# Shaping a minibinder against an addiction module antidote protein

Target, a bacterial addiction module antidote protein (possibly a single domain of it): MKPVITEFDPAAYLDSDEMISEYLSQVLAGGDTDELIRAVGHVAKARGMAQIAKDSGLGRASLYKAFAPGAKPRFDTVVKVMRAMGVELHAQPVHG

Starting minibinder, 64 residues: QSKSALEVAVEVAKENGLDPEYVITDYEISEVFELLKKNGYKVGILNAEEYPLEYFEYLKKLAQ

Here is the predicted structure of the unmutated complex.
Amino acid sequence: MKPVITEFDPAAYLDSDEMISEYLSQVLAGGDTDELIRAVGHVAKARGMAQIAKDSGLGRASLYKAFAPGAKPRFDTVVKVMRAMGVELHAQPVHG
Amino acid sequence: QSKSALEVAVEVAKENGLDPEYVITDYEISEVFELLKKNGYKVGILNAEEYPLEYFEYLKKLAQ
């Protein structure tokens, strides 16, 4: 039970694939990939870093390092972590 | 029609004379997004397919 009034943290509530994809889509729409990387890290933490590491095939230490502040994780690392949380990156032609 | 960003990144890397395996394994996500944007693509997020094993096999094929 939290005795202090705090703002609702949407990342802490991300326990379904649809809510995760909506959250990350909103962050992606802002156009800042560093912000997206941080958001993916927040979702991984909210879902459980040990579980995400297991489901993505990463070591837990590697997962923490990949999403640490200022980190620049490789593309395949981010893809694996996102799929472990039930979402994936897609590309489409602009206005195609 | 949207495609996997990984699949499109492989295609775009080839079109630009880059090593597709290196792009998908060694590029930072920001570098991949920039590459896709320069080549007329927009990145989005969708729910993963129910066949994650097929996706990993697809990744392995593209990495070859």
């Amino acid at each position: 039970m939290k005795p202090v009034i705090t703002e609702f943290d949407p990342a802490a509530y991300l326990d379904s694939d649809e809510m995760i994809s909506e959250y990350l889509s909103q962050v992606l729409a802002g156009g800042d990939t560093d912000e997206l990387i941080r958001a993916v890290g927040h979702v991984a933490k909210a879902r459980g870093m040990a579980q995400i590491a297991k489901d993505s095939g990463l070591g837990r230490a590697s997962l923490y390092k990949a999403f640490a502040p200022g980190a620049k994780p490789r593309f395949d690392t981010v893809v694996k972590v996102m799929r472990a949380m039930g979402v994936e990156l897609h590309a489409q032609p602009v206005h195609g | 029609q949207s495609k996997s960003a990984l699949e499109v990144a492989v295609e775009v890397a080839k079109e630009n004379g880059l090593d597709p395996e290196y792009v998908i394994t060694d590029y930072e996500i920001s570098e991949v997004f920039e590459l896709l944007k320069k080549n007329g693509y927009k990145v989005g997020i969708l729910n993963a397919e129910e066949y994650p094993l097929e996706y990993f096999e697809y990744l392995k094929k593209l990495a070859q």

The site combines a strand with a neighbouring helical surface. The binder's own strand and its flanking residues, G40 to A48, pair through backbone hydrogen bonds with the target's stretch from G86 to V94. Binder helix 3 lies against target L28, T33, L36, I37, F75, V78 and L89. The binder's N-terminus and helix 1 meet target F75 and L89 to A91, while helix 2 and the following loop run along the target's K72 to D76 segment.

Every structure and outcome here reflects a computed view of the interface, and none is a laboratory measurement. Each trial alters the working design, the best binder so far.

## The paired strand and the loop beyond it

Trial 1, L46N, leaves predicted affinity about the same. Like leucine, asparagine makes a backbone hydrogen bond with target E88 and rests against target H90, although binder N47 loses its hydrogen bond to target S21. Strand pairing uses main-chain atoms, which may be why a polar side chain is tolerated. The starting sequence remains the working design.

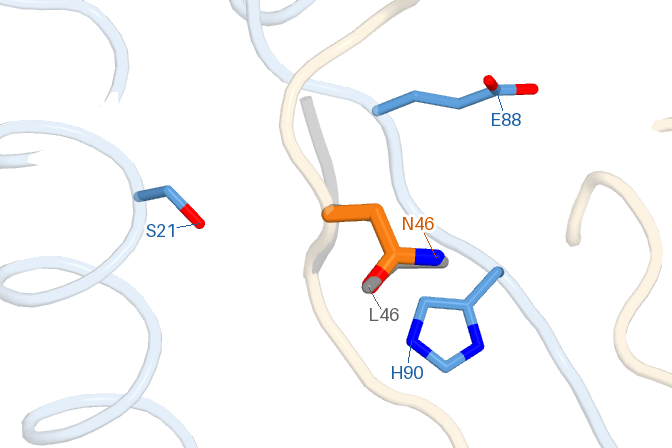
L46N beside target S21, E88 and H90, with the old side chain in gray, the new one in orange and target residues in blue. The close-ups each come from a single predicted structure, whose polar contacts are dashed; a bond that most other predictions lack is treated as absent in the text.

In trial 2, E49Y makes no appreciable difference to predicted affinity. Neither glutamate nor tyrosine finds a lasting target contact from this loop, so the ring appears to have nothing to engage. Elsewhere, binder L6 loses contact with target F75. E49 stays.

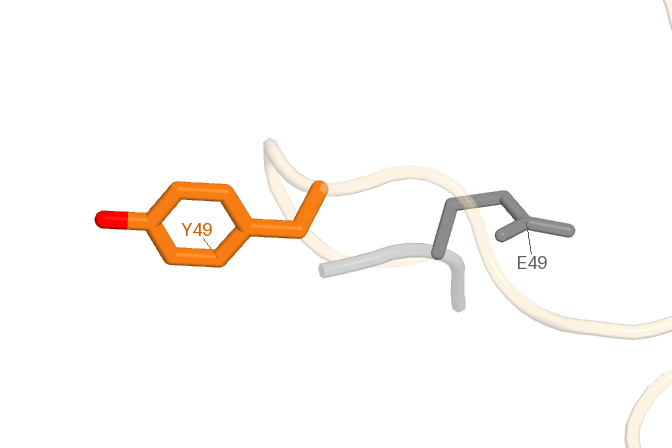
E49Y, with the old binder laid onto the new pose and no target residue near enough to draw.

Trial 3 makes G44I, and predicted affinity is higher. Glycine, in the middle of the strand, offers only a backbone hydrogen bond with target H90. Isoleucine keeps that bond and lays its side chain against target H90 and Q92. Binder S2 also gains contact with target Q92 and binder Y51 with target E88, while the hydrogen bond from binder N47 to target S21 disappears.

The added surface contact is a likely reason for the gain. Isoleucine is also beta-branched and favors an extended backbone, whereas flexible glycine tends to destabilize strands. G44I enters the working design.

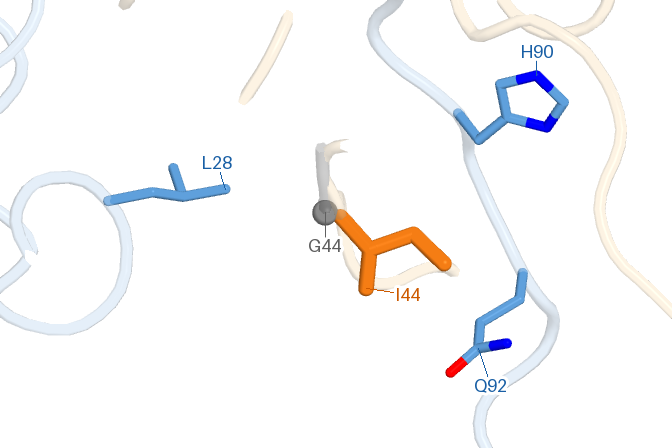
G44I with target L28, H90 and Q92.

With K42E in trial 4, predicted affinity holds level. Lysine, early in the strand, pairs with the backbone of target Q92 and touches target Q92 and V94. Glutamate preserves all of this and adds a hydrogen bond to Q92. The charge reversal seems to matter little beside these uncharged partners, and the replacement is not kept.

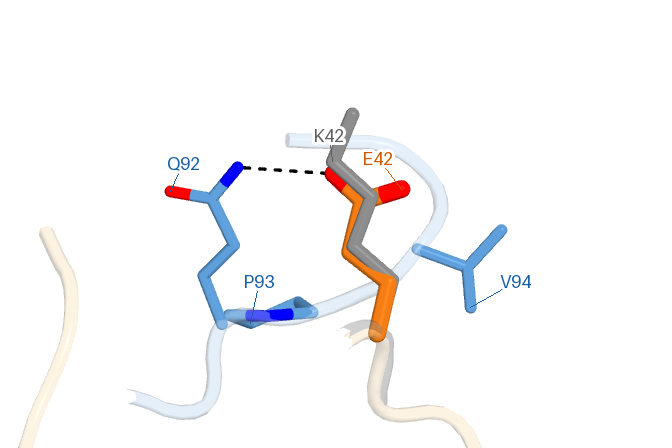
K42E alongside target Q92, P93 and V94.

Trial 5 tries K42N, again with similar predicted affinity. The shorter asparagine retains the backbone bond but gives up lysine's packing against target Q92 and V94. Farther away, binder L6 reaches target V79 and binder F56 reaches target K80. Either the lost packing is worth little or these contacts offset it. K42 remains.

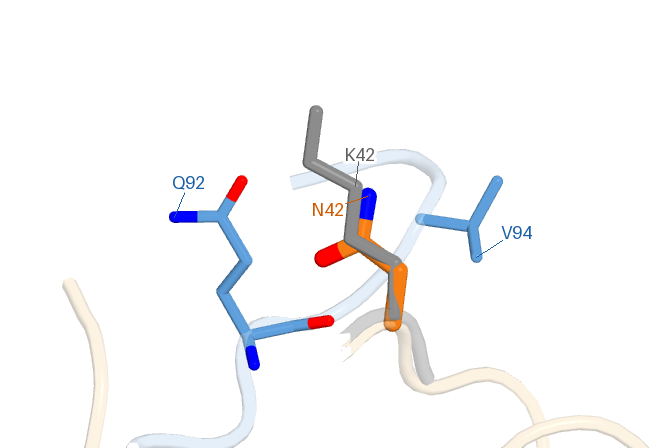
K42N near target Q92 and V94.

Predicted affinity is essentially unchanged by V43S in trial 6. Valine contacts target L89, whereas serine contacts target L28. Binder A5 also meets target F75, and binder I45 gains a backbone hydrogen bond to target S25. These adjustments may compensate for the smaller nonpolar surface, and the working design keeps valine.

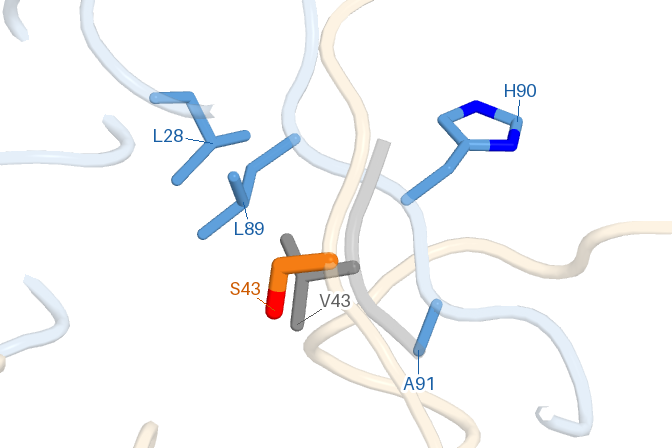
V43S among target L28, L89, H90 and A91.

Trial 7, L46E, gives comparable predicted affinity. Glutamate retains leucine's backbone bond with target E88 and its contact with target H90. Around it, binder K42 gains a hydrogen bond to target Q92, binder I45 trades target M82 for S21, binder S2 leaves target Q92, and binder K3 loses its bond to target H90. Together with L46N, this suggests that position 46 need not be hydrophobic. The replacement is set aside.

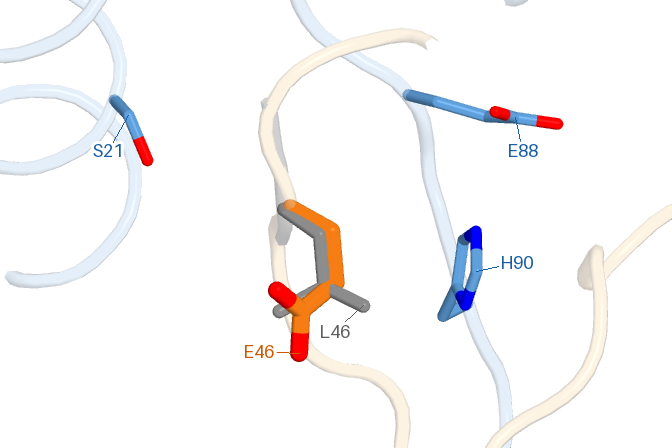
L46E with target S21, E88 and H90.

In trial 8, I44L leaves predicted affinity about where it is. Leucine keeps the backbone bond with target H90 and the contact with target Q92, but no longer lies against H90. Binder I45 gains contact with target S21 and a backbone hydrogen bond to target S25, and binder N47 bonds to S21 again. Because leucine is not beta-branched, the advantage over glycine probably comes from having a substantial side chain more than from its exact shape. I44 is retained.

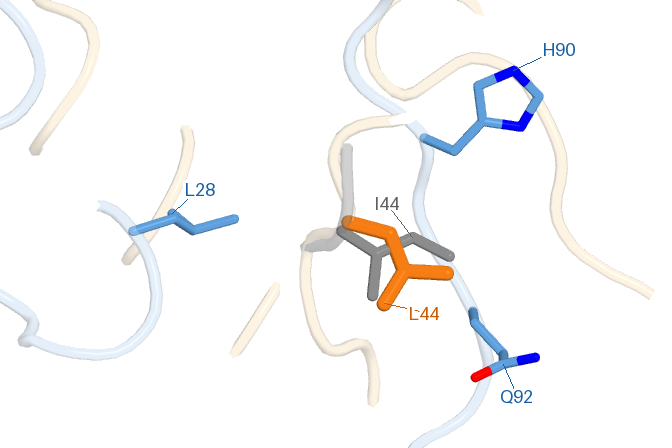
I44L beside target L28, H90 and Q92.

Trial 9 introduces K42H, with no clear shift in predicted affinity. Histidine maintains the backbone bond and packing with target Q92 and adds a hydrogen bond to it, but loses target V94. Binder Y51 also parts from target E88. As with glutamate, the extra bond brings no evident benefit, perhaps because water competes for the same groups. Lysine stays.

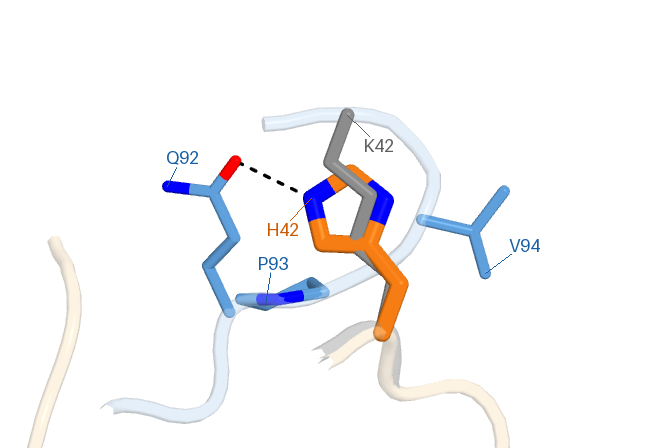
K42H next to target Q92, P93 and V94.

I45M, in trial 10, roughly matches the working design in predicted affinity. Isoleucine sits in a hydrophobic cluster of target L24, L28, M82, V87 and L89. Methionine exchanges L89 for target S25 and keeps the rest, while binder F56 gains contact with target K80. A flexible nonpolar chain apparently fills this space about as well, and I45 remains.

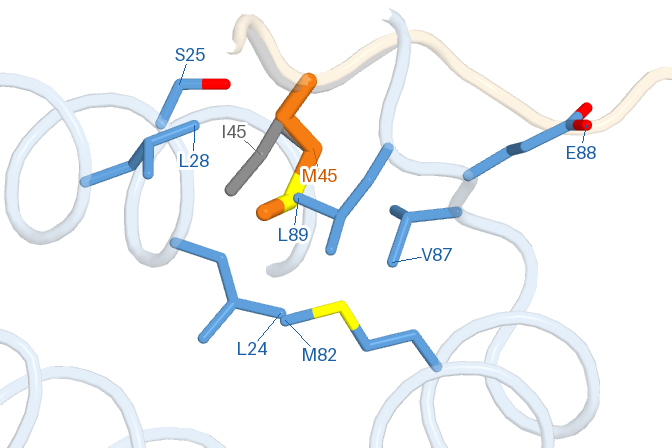
I45M amid target L24, S25, L28, M82, V87 and L89.

Trial 11 makes N47H, and predicted affinity is steady. At the end of the strand, asparagine only grazes target D17, E18, S21, G86 and V87, and histidine does the same. The ring finds no firmer interaction, which fits the neutral result. It is not adopted.

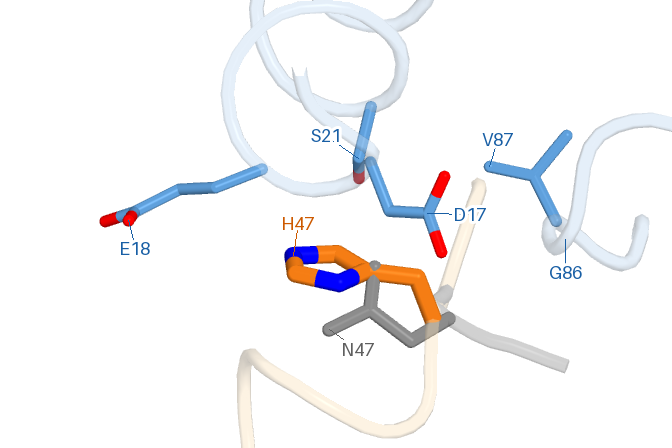
N47H near target D17, E18, S21, G86 and V87.

## Helix 3 and the loop leading into it

In trial 12, F33N makes predicted affinity much lower. Phenylalanine projects from helix 3 against target L28, T33, L36 and L89. With asparagine, the binder cannot be placed reliably, so there are no new contacts to interpret. A plausible cause is that an amide sheds water at a cost and finds few hydrogen-bond partners among leucines. Asparagine is also a poor helix former. The replacement is rejected.

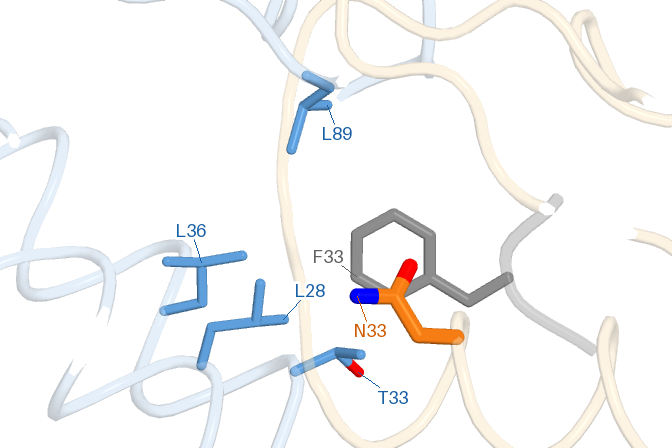
F33N laid onto the earlier design's pose, with target L28, T33, L36 and L89.

In trial 13, F33M gives higher predicted affinity. Methionine only brushes target L28, T33 and L36, and lacks the ring's contact with target L89. Binder I29 gains contact with target T33, but binder I24 loses its backbone bond with target D76, and binder K42 loses its packing against target Q92 and V94.

These contacts do not readily explain the gain. Methionine is nonpolar and comfortable in helices, unlike asparagine, and its flexibility might let helix 3 settle better than a rigid ring allows. F33M joins G44I in the working design.

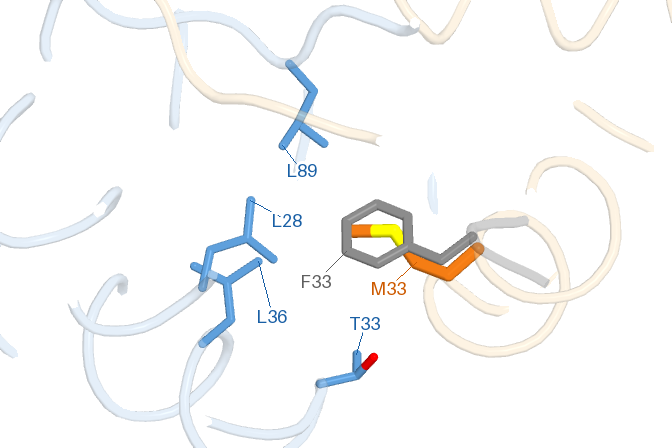
F33M with target L28, T33, L36 and L89.

Trial 14 tests I29F, and predicted affinity is far lower. At the start of helix 3, isoleucine nestles among target T33, I37, F75 and V78 and makes a backbone hydrogen bond with target P73. The phenylalanine variant yields no trustworthy arrangement of the complex. Both residues are hydrophobic, so size and shape are the likely problem: the ring may crowd this pocket and disturb the nearby backbone bonds. I29 stays.

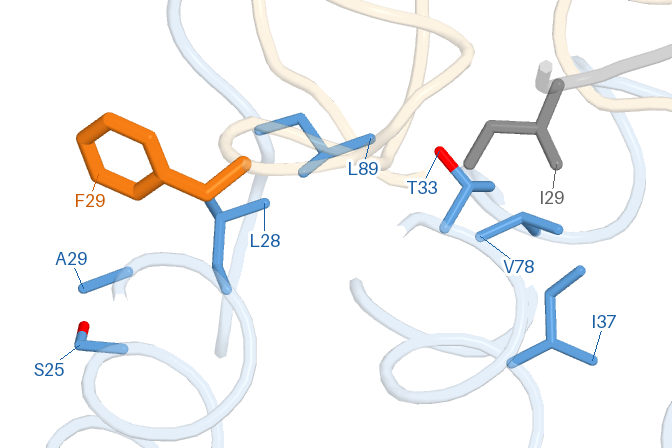
I29F laid onto the earlier design's pose, near target residues including L28, T33, I37 and V78.

With E28T in trial 15, predicted affinity scarcely moves. Threonine in the loop contacts target K72, as glutamate does. Binder K42 regains target V94, while binder S30 loses target T33. An acid beside a lysine can look important, yet this charge appears dispensable. The working design keeps E28.

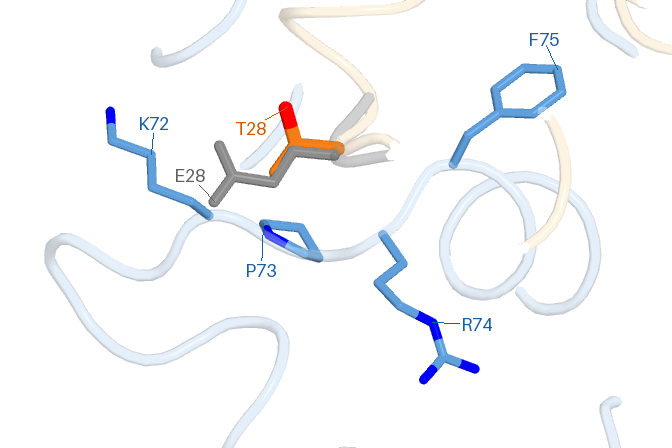
E28T beside target K72, P73, R74 and F75.

## Helix 4 and the end of the strand

Trial 16, Y55F, gives sharply lower predicted affinity. Tyrosine in helix 4 has only a glancing contact with target R83, yet removing its hydroxyl leaves the binder without a dependable modelled position on the target. So faint a contact does not explain so large a loss. An effect on the binder's own fold is possible but unproven, and Y55 is retained.

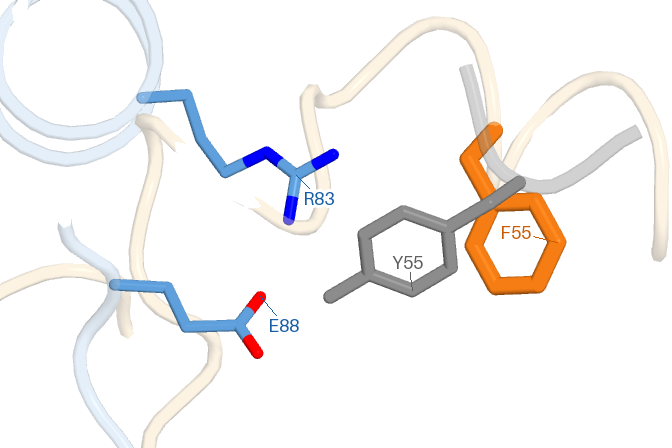
Y55F laid onto the earlier design's pose, with target R83 and E88.

In trial 17, N47P leaves predicted affinity much the same. Where asparagine skims the surface, proline sits against target D17, E18 and S21, and binder I45 gains a backbone hydrogen bond to target S25. Proline often disrupts strands, but may be tolerated here because the strand is ending. The closer contact brings no predicted advantage, so N47 remains.

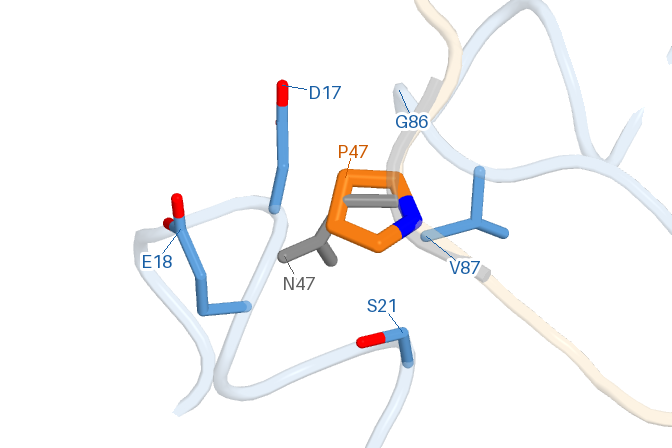
N47P with target D17, E18, S21, G86 and V87.

Trial 18, Y55Q, produces about the same predicted affinity. Glutamine loses the light touch on target R83 and has no persistent target contact. Neither that contact nor the aromatic ring therefore seems necessary. Tyrosine and glutamine both have a polar tip that phenylalanine lacks, so a preference for polarity would fit all three, though the interface does not show why. The replacement is not carried forward.

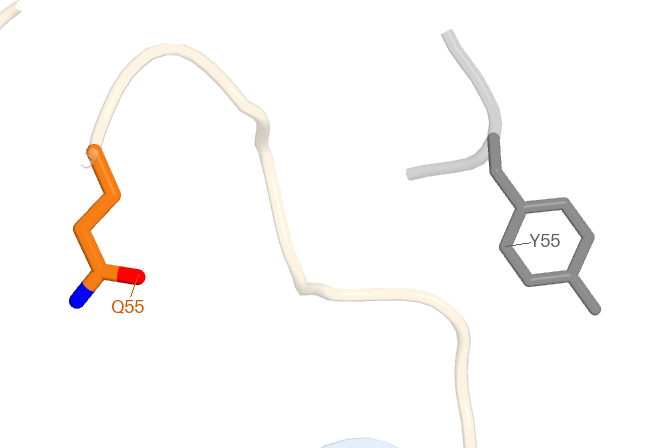
Y55Q, with the old binder laid onto the new pose and no target residue near enough to draw.

## The interface as a whole

The best design overall is G44I+F33M, with higher predicted affinity than the start and a confidently modelled interface.

Final sequence: QSKSALEVAVEVAKENGLDPEYVITDYEISEVMELLKKNGYKVIILNAEEYPLEYFEYLKKLAQ

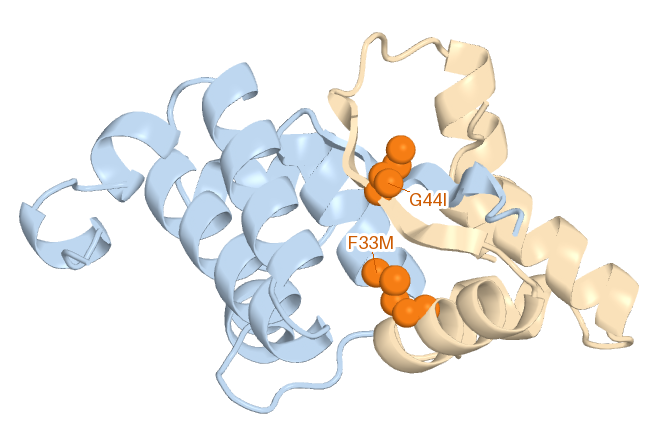
The whole final complex, with the target in pale blue, the binder in pale orange and the side chains from G44I+F33M as orange spheres.

The predictions favor a binder that pairs a strand with the target's G86 to V94 segment and supports that pairing with nonpolar side chains. Binder position 44 does better with isoleucine than glycine beside target H90 and Q92, and leucine serves about as well as isoleucine. At binder position 45, isoleucine or methionine suits the cluster around target L24, L28, M82 and V87. Binder K3, A5, T25 and Y27 supply further backbone hydrogen bonds, although their side-chain preferences are untested.

On helix 3, the predictions favor isoleucine at position 29 against target T33, I37, F75 and V78, and methionine at position 33 beside the target's leucines. Binder positions 28, 42, 43, 46, 47 and 49 accept the replacements tried without clear gain, even when a hydrogen bond is added. The choices predicted to weaken binding greatly, and so to avoid, are a small polar asparagine at 33, a bulky phenylalanine at 29, and phenylalanine at 55, where tyrosine or glutamine is preferred.